Researcher: The target is a bacterial PBS lyase, with this sequence: MRNKKDTYISKEDFIKVIADFIEMGHIENIAAMFRQDKENYLLCGDLISDERYMVRIGMAVLFEELSRCNPHDLPLAIPSLRAKLRSETNYVRGDAATLLGIIGTDEAREPLKSLLNDPDRQVVEIVQDILSCP

The starting minibinder has this sequence: DKSIEELEEEAKKILDELFELGGNPYVFVLFPYLREAVKHKDPDMFRQLIRIARAFLRAHRHHTDNEELIELYEEFLELLKKMLEMVEENQ

Computed backbone of the complex, before any changes:
């Protein structure tokens, strides 16, 4: 008995497939998937946690693409991204902050204020840069 | 005084160097974005480019000690900021 439209792949395997496509630079395919199924926005916290920096860079490109074509859907990613602002891993906190900055709404920017005192200098610089832009 | 098209050519040379240094497939995305921003002289397209380039620079600063790569992204950002200023002044 399947839960979701006869798919057998685990959530973890699905996230890995998306991350692999992002690492390869296939952003347009992933953007199309996000336009077709808004539940994919819930995966953004897991995607930004990938250890491969190419995946994290690709997420920024993906979010810029989505901000052009589907700006009203981007806030769906906020809960999973704000959860990553408390990650033990400094680059996860920094890259989550970057994506929240691309979303740009008051809801996305408000949690960034707590990172102005982050122990990692680069995280502080990222957040300062984002918050200095209206 | 350089034209926006002359600055575009300088920016393209930097993108070529970034591509040769890193093998980063996302540098390919920056070429057409730059071309369209200059073609349309649209400040929002330049702002988008600047955001992407900043994200690349931030990720590389965390990932690598390669100062040549970092300096190239910083130069690219400065050119984009100059182009944005020119476009905004001509609105």
């Amino acid at each position: 008995m399947r839960n979701k439209k006869d798919t057998y792949i685990s959530k973890e395997d699905f996230i890995k497939v998306i991350a692999d496509f992002i690492e390869m630079g296939h952003i347009e395919n992933i953007a199309a998937m996000f336009r077709q199924d808004k539940e994919n926005y819930l995966l953004c916290g897991d995607l930004i946690s990938d250890e491969r920096y190419m995946v994290r860079i690709g997420m920024a490109v993906l979010f810029e693409e989505l901000s052009r074509c589907n700006p009203h859907d981007l806030p769906l990613a906020i809960p999973s991204l704000r959860a990553k602002l408390r990650s033990e891993t400094n680059y996860v906190r920094g890259d989550a902050a970057t994506l929240l900055g691309i979303i740009g709404t008051d809801e996305a920017r408000e949690p960034l204020k707590s990172l102005l005192n982050d122990p990692d200098r680069q995280v502080v610089e990222i957040v300062q840069d984002i918050l200095s832009c209206p | 005084d350089k034209s926006i098209e002359e600055l575009e050519e300088e920016a393209k040379k930097i993108l070529d160097e970034l591509f040769e240094l890193g093998g980063n497939p996302y540098v390919f995305v920056l070429f057409p974005y730059l071309r369209e921003a200059v073609k349309h002289k649209d400040p929002d397209m330049f702002r988008q480019l600047i955001r992407i380039a900043r994200a690349f620079l931030r990720a590389h600063r965390h990932h690598t000690d390669n100062e040549e790569l970092i300096e190239l992204y910083e130069e690219f950002l400065e050119l984009l900021k100059k182009m944005l200023e020119m476009v905004e002044e001509n609105q």

Modeller: The structures and effects discussed here are predictions from a structural model, plausible but untested by experiment.

Researcher: What does N24W do, in the loop before the binder's second helix?

Modeller: It is predicted to bind much more weakly. N24 rests against the target's M54, and with tryptophan there the model cannot place the binder reliably. Methionine is normally a good partner for an aromatic ring, so the indole may simply be too bulky for this spot.

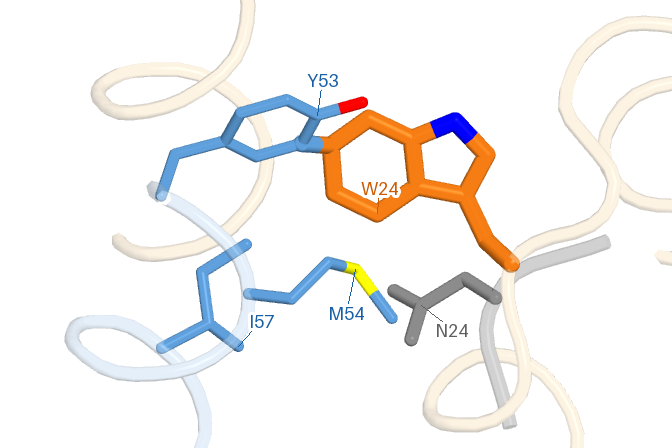
N24W beside the target's Y53, M54 and I57, with the old side chain in gray, the new one in orange and target residues in blue. Here and below, any dashes link polar atoms that lie close in one sampled model; the text goes by what most predictions agree on, which may be fewer bonds.

Researcher: And F56L, in the binder's third helix?

Modeller: The modelled interface deteriorates sharply. F56 lies against I57 and V61, a hydrophobic patch on the target, whereas the leucine design has no dependable binding position. Leucine is also hydrophobic, but its shorter, forked side chain may fit the patch poorly.

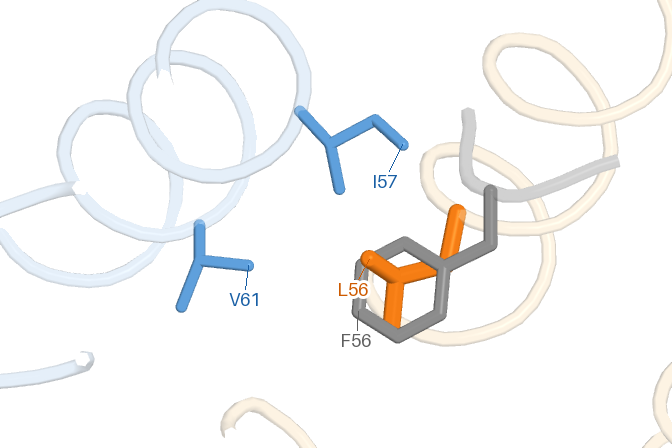
F56L with the target's I57 and V61.

Researcher: How does Q48H fare, earlier in that helix?

Modeller: Predicted affinity is about the same. Q48 touches the target's E64 and hydrogen-bonds to its backbone and to R68. Histidine lies against both residues without those bonds, and the binder's Y26 loses touch with the target's M54. The glutamine's hydrogen bonds therefore seem dispensable. The starting design remains the template.

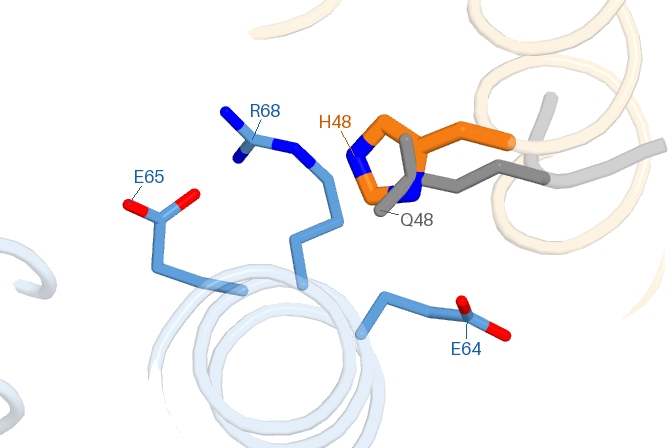
Q48H near the target's E64, E65 and R68.

Researcher: What about Q48D+H60F, at opposite ends of the third helix?

Modeller: Together they are predicted to diminish binding greatly, leaving the binder's placement uncertain. Aspartate would bring a negative charge toward the target's E64, while phenylalanine would replace a polar ring that sits against the target's Y53. Charge repulsion is a plausible cause, but the two effects cannot be separated.

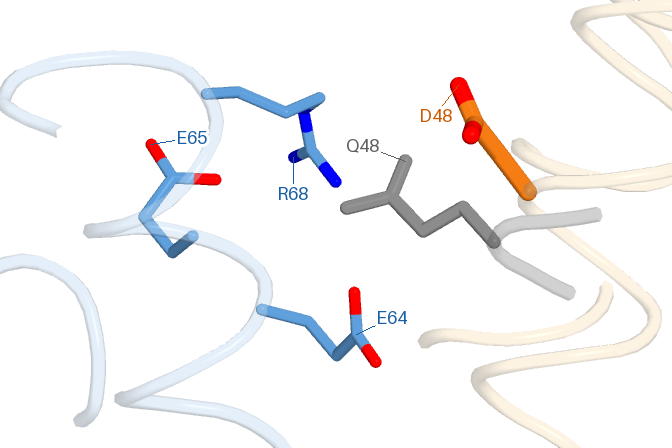
Q48D with the target's E64, E65 and R68.

Researcher: Back in the loop, what happens with N24Q?

Modeller: The modelled interaction is essentially unchanged. Where asparagine rests on the target's M54, glutamine only grazes M54 and Y53. Taken with the tryptophan result, this suggests that the position accepts a modest polar side chain but not a large ring.

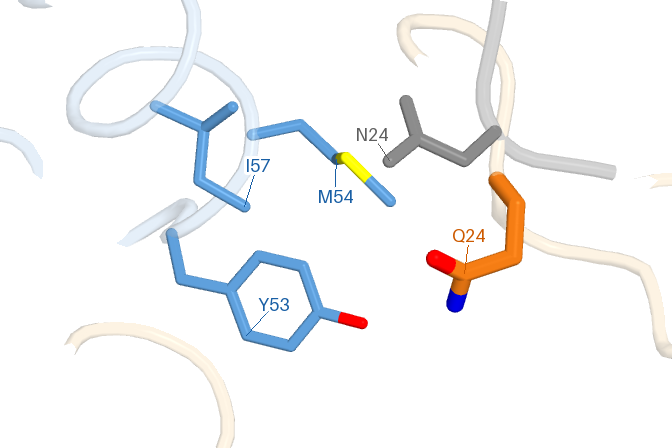
N24Q next to the target's Y53, M54 and I57.

Researcher: What does M45A do, near the start of the third helix?

Modeller: It is predicted to bind about as tightly as the template. Neither methionine nor alanine makes lasting contact with the target, which probably explains why trimming the side chain costs nothing. Farther along, the binder's H63 gains a hydrogen bond to the backbone of the target's E51, with no evident benefit.

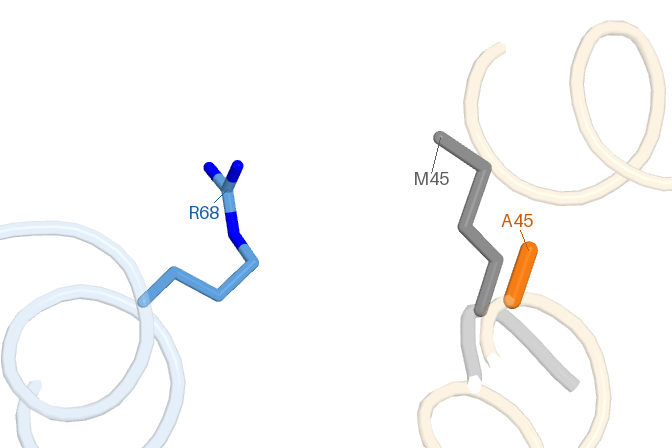
M45A and the target's R68.

Researcher: And R51K, in the middle of that helix?

Modeller: Predicted affinity is far lower. The binder's R51 forms a salt bridge with the target's E64, and the lysine design yields no trustworthy complex. Since the positive charge is preserved, the difference may lie in arginine's longer reach and its flat guanidinium group, which can meet both oxygens of a carboxylate.

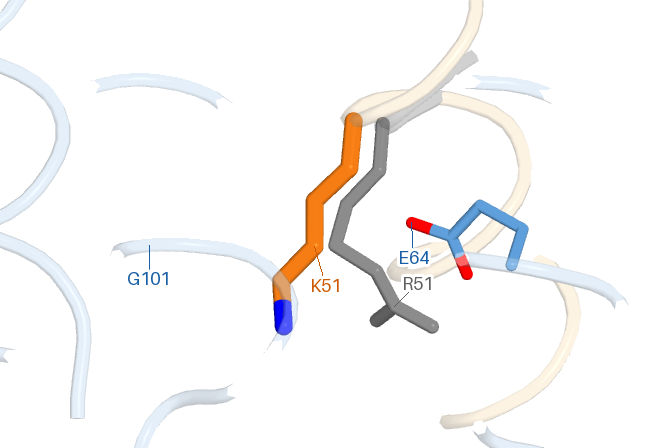
R51K with the target's E64 and G101.

Researcher: How about H63L, at the far end of the helix?

Modeller: This design is predicted to bind more weakly. H63 sits against the target's Y53, and with leucine the binding arrangement becomes uncertain. A flat, polar ring may suit that tyrosine better than a branched aliphatic group does.

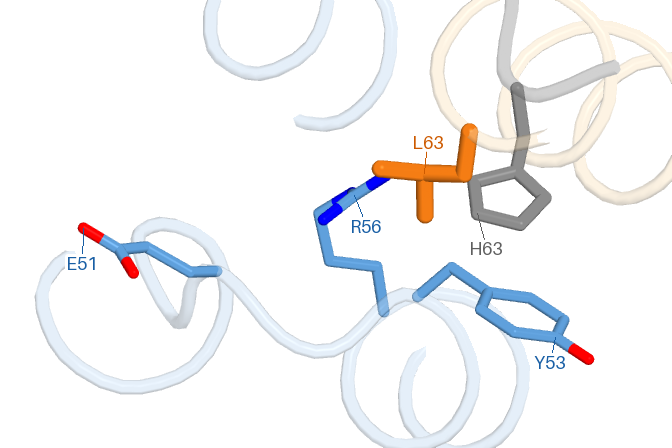
H63L near the target's E51, Y53 and R56.

Researcher: What comes of Y26S, in the binder's second helix?

Modeller: The modelled interaction gets much weaker. Y26 nestles among the target's G25, I27, M54, I57, G58 and V61, and hydrogen-bonds to the backbone of I22. With serine, the model finds no convincing way to dock the binder. Serine keeps a hydroxyl, but it is probably too short to fill this largely nonpolar hollow or reach that backbone.

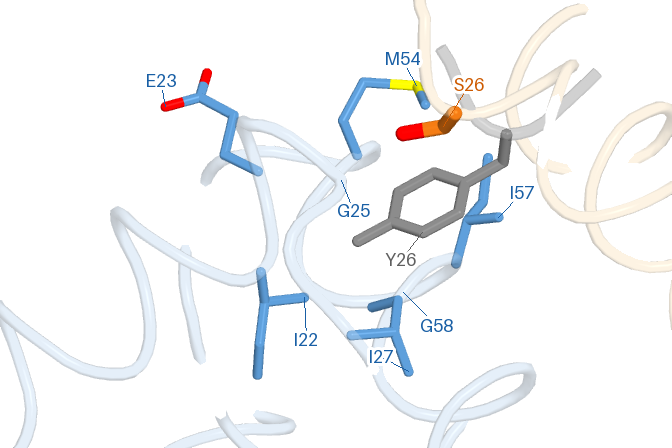
Y26S among the target's I22, G25, I27, M54, I57 and G58.

Researcher: And R51D+H62F, both in the third helix?

Modeller: The pair is predicted to diminish binding, and the binder's position is again in doubt. Aspartate puts a negative charge where R51 pairs with the target's E64, and phenylalanine removes the polar groups of H62, which leans on the target's Y91. Losing the arginine could be enough, given the lysine result, but H62F is not seen alone.

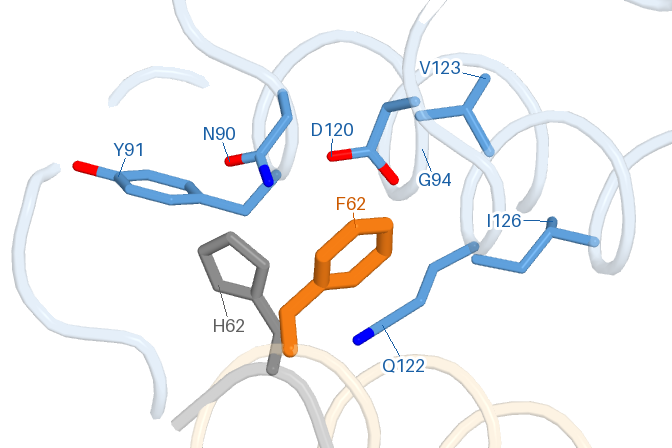
H62F near the target's N90, Y91, Q122 and V123.

Researcher: What does I52V do, next to the binder's R51?

Modeller: Predicted affinity holds steady. Isoleucine lies against the target's E64, and valine, one carbon smaller, does too. That extra carbon seems to add little.

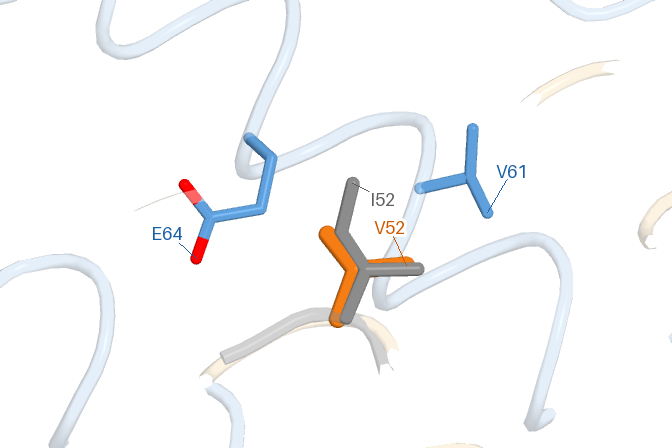
I52V with the target's V61 and E64.

Researcher: And I52T at the same position?

Modeller: The modelled interface neither improves nor deteriorates. Threonine has roughly valine's shape but carries a hydroxyl, and it only brushes the target's E64. Meanwhile the binder's H60 picks up contact with the target's I57. Close hydrophobic packing at position 52 appears optional, and the template is still the starting design.

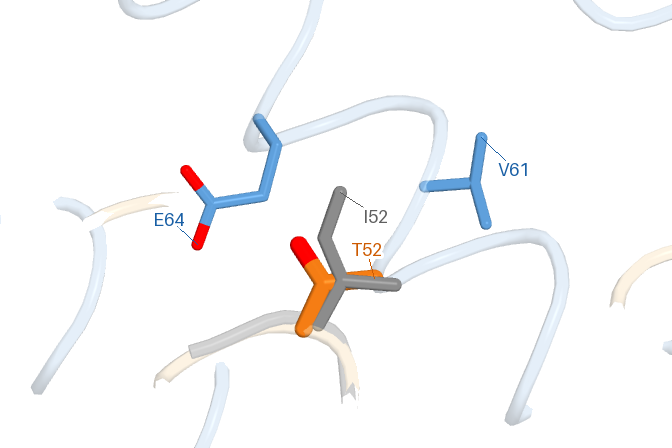
I52T beside the target's V61 and E64.

Researcher: What about R58Y, farther along the third helix?

Modeller: It is predicted to bind more tightly. The binder's R58 rests on the target's I126 without a charged partner. Tyrosine keeps that contact, extends to Y91, G94 and Q122, and hydrogen-bonds to the backbone of N90. The ring probably fills the space between these target helices better, with its hydroxyl as a polar anchor. This design becomes the template.

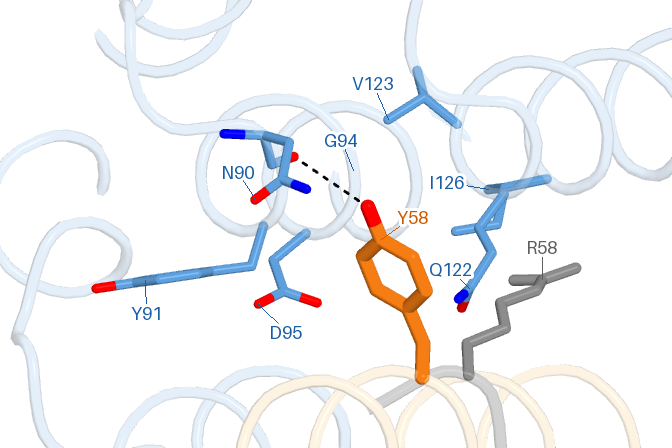
R58Y among the target's N90, Y91, G94, Q122 and I126.

Researcher: On that template, how does R54D+H60Q fare, in the same helix?

Modeller: Predicted affinity is much lower, and no reliable complex emerges. The binder's R54 lies against the target's I126 and D129 and forms a salt bridge with the latter, so aspartate would turn attraction into repulsion. H60Q also removes the ring that meets the target's Y53. Either mutation, or both, could be responsible.

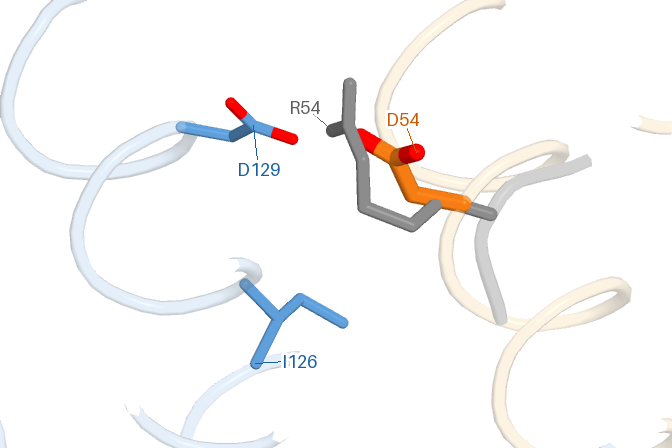
R54D with the target's I126 and D129.

Researcher: And R51V+R54Y, a helical turn apart?

Modeller: The modelled interaction gets weaker. The salt bridges to the target's E64 and D129 both disappear, neither new residue keeps a lasting contact, and the binder shifts on the target. Uncharged side chains seem to be poor partners for these acidic residues, though each mutation's share is unknown. The contacts don't explain why the predicted loss is milder than with R51K alone on the earlier template.

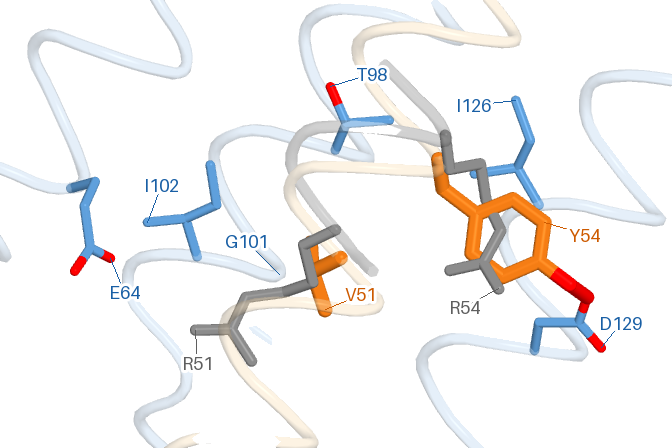
R51V+R54Y near the target's E64, I102, I126 and D129.

Researcher: What does A55T do, in the middle of that helix?

Modeller: It is predicted to leave binding about where it is. Alanine only skims the target's I57, A60 and T98, while threonine settles against A60 and T98. There appears to be room for a slightly larger side chain, but filling it brings no clear gain. The template keeps its alanine.

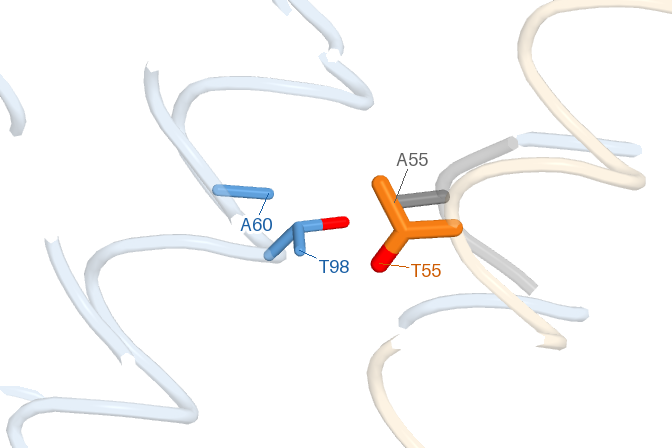
A55T with the target's A60 and T98.

Researcher: And F56M, one residue along?

Modeller: The modelled interface improves greatly. Phenylalanine touches the target's I57 and V61, whereas methionine rests on I57 only, and the binder's Y58 gains contact with the target's D95. Those changes alone don't explain so large an effect. A flexible, unbranched chain may let the helix seat better than a rigid ring or a forked leucine does, though leucine appears only on the earlier template. F56M joins R58Y in the template.

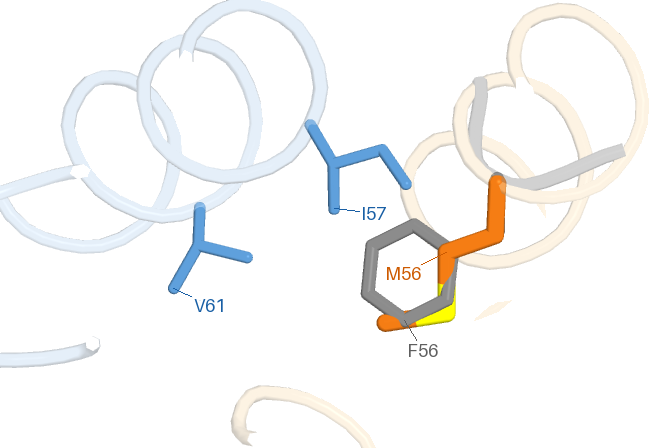
F56M against the target's I57 and V61.

Researcher: What about Q48R+E85K, in the binder's third and fourth helices?

Modeller: This combination is predicted to boost binding. In the template, Q48 touches and hydrogen-bonds to the target's E64 and R68. Arginine keeps the packing and backbone bond with E64, adds a salt bridge to it, and hydrogen-bonds to S67 in place of R68. Elsewhere, the binder's V29 gains contact with the target's V61, and its Y33 loses a hydrogen bond to the target's E65.

Position 85 has no lasting target contact with either side chain. The new salt bridge is an appealing explanation, but both mutations make the binder more positive, and neither can be credited alone. Both are carried forward.

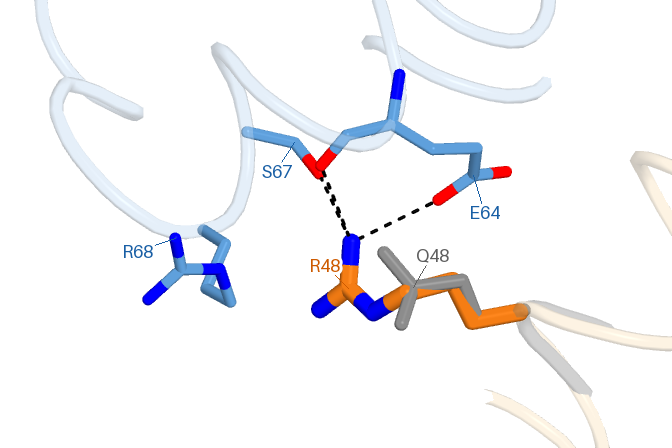
Q48R with the target's E64, S67 and R68.

Researcher: Which design comes out best overall?

Modeller: Q48R+F56M+R58Y+E85K is predicted to bind far more tightly than the starting design, and the model is confident about its interface. Its sequence is: DKSIEELEEEAKKILDELFELGGNPYVFVLFPYLREAVKHKDPDMFRRLIRIARAMLYAHRHHTDNEELIELYEEFLELLKKMLKMVEENQ

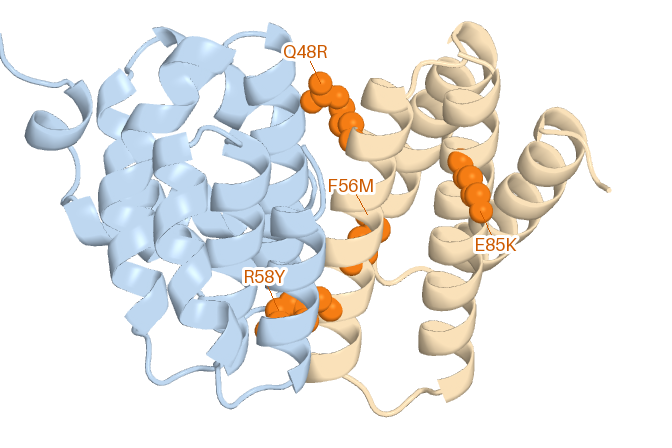
The whole final complex, with the target in pale blue, the binder in pale orange and the side chains that differ from the start as orange spheres.

Researcher: So what does this target want from a binder?

Modeller: The predictions favor well-fitted side chains on its hydrophobic surface, with arginines facing the acidic residues nearby. Tyrosine at binder position 26 fills the hollow around the target's I27, M54, I57 and V61, and tyrosine at 58 sits between the target's Y91 and I126. Each also hydrogen-bonds to the target's backbone. At binder position 56, against the target's I57, methionine is preferred to phenylalanine, and leucine does badly.

Arginine is favored at binder position 51, facing the target's E64. The same appears true at 48, also facing E64, and at 54, facing D129, although that evidence comes from paired mutations. Histidine at 63 is worth keeping against the target's Y53, while the case for the histidines at 60 and 62 is less certain. Binder positions 45, 52 and 55 tolerate the smaller or similar-sized residues seen here, as does 24 with glutamine, and 55 has room for threonine.

The predictions argue against a bulky ring at binder position 24, a small side chain at 26, and probably acidic residues opposite the target's E64 or D129. They also warn against assuming that a similar residue will serve, as with lysine for arginine at 51, because shape and reach seem to matter here as much as charge or hydrophobicity.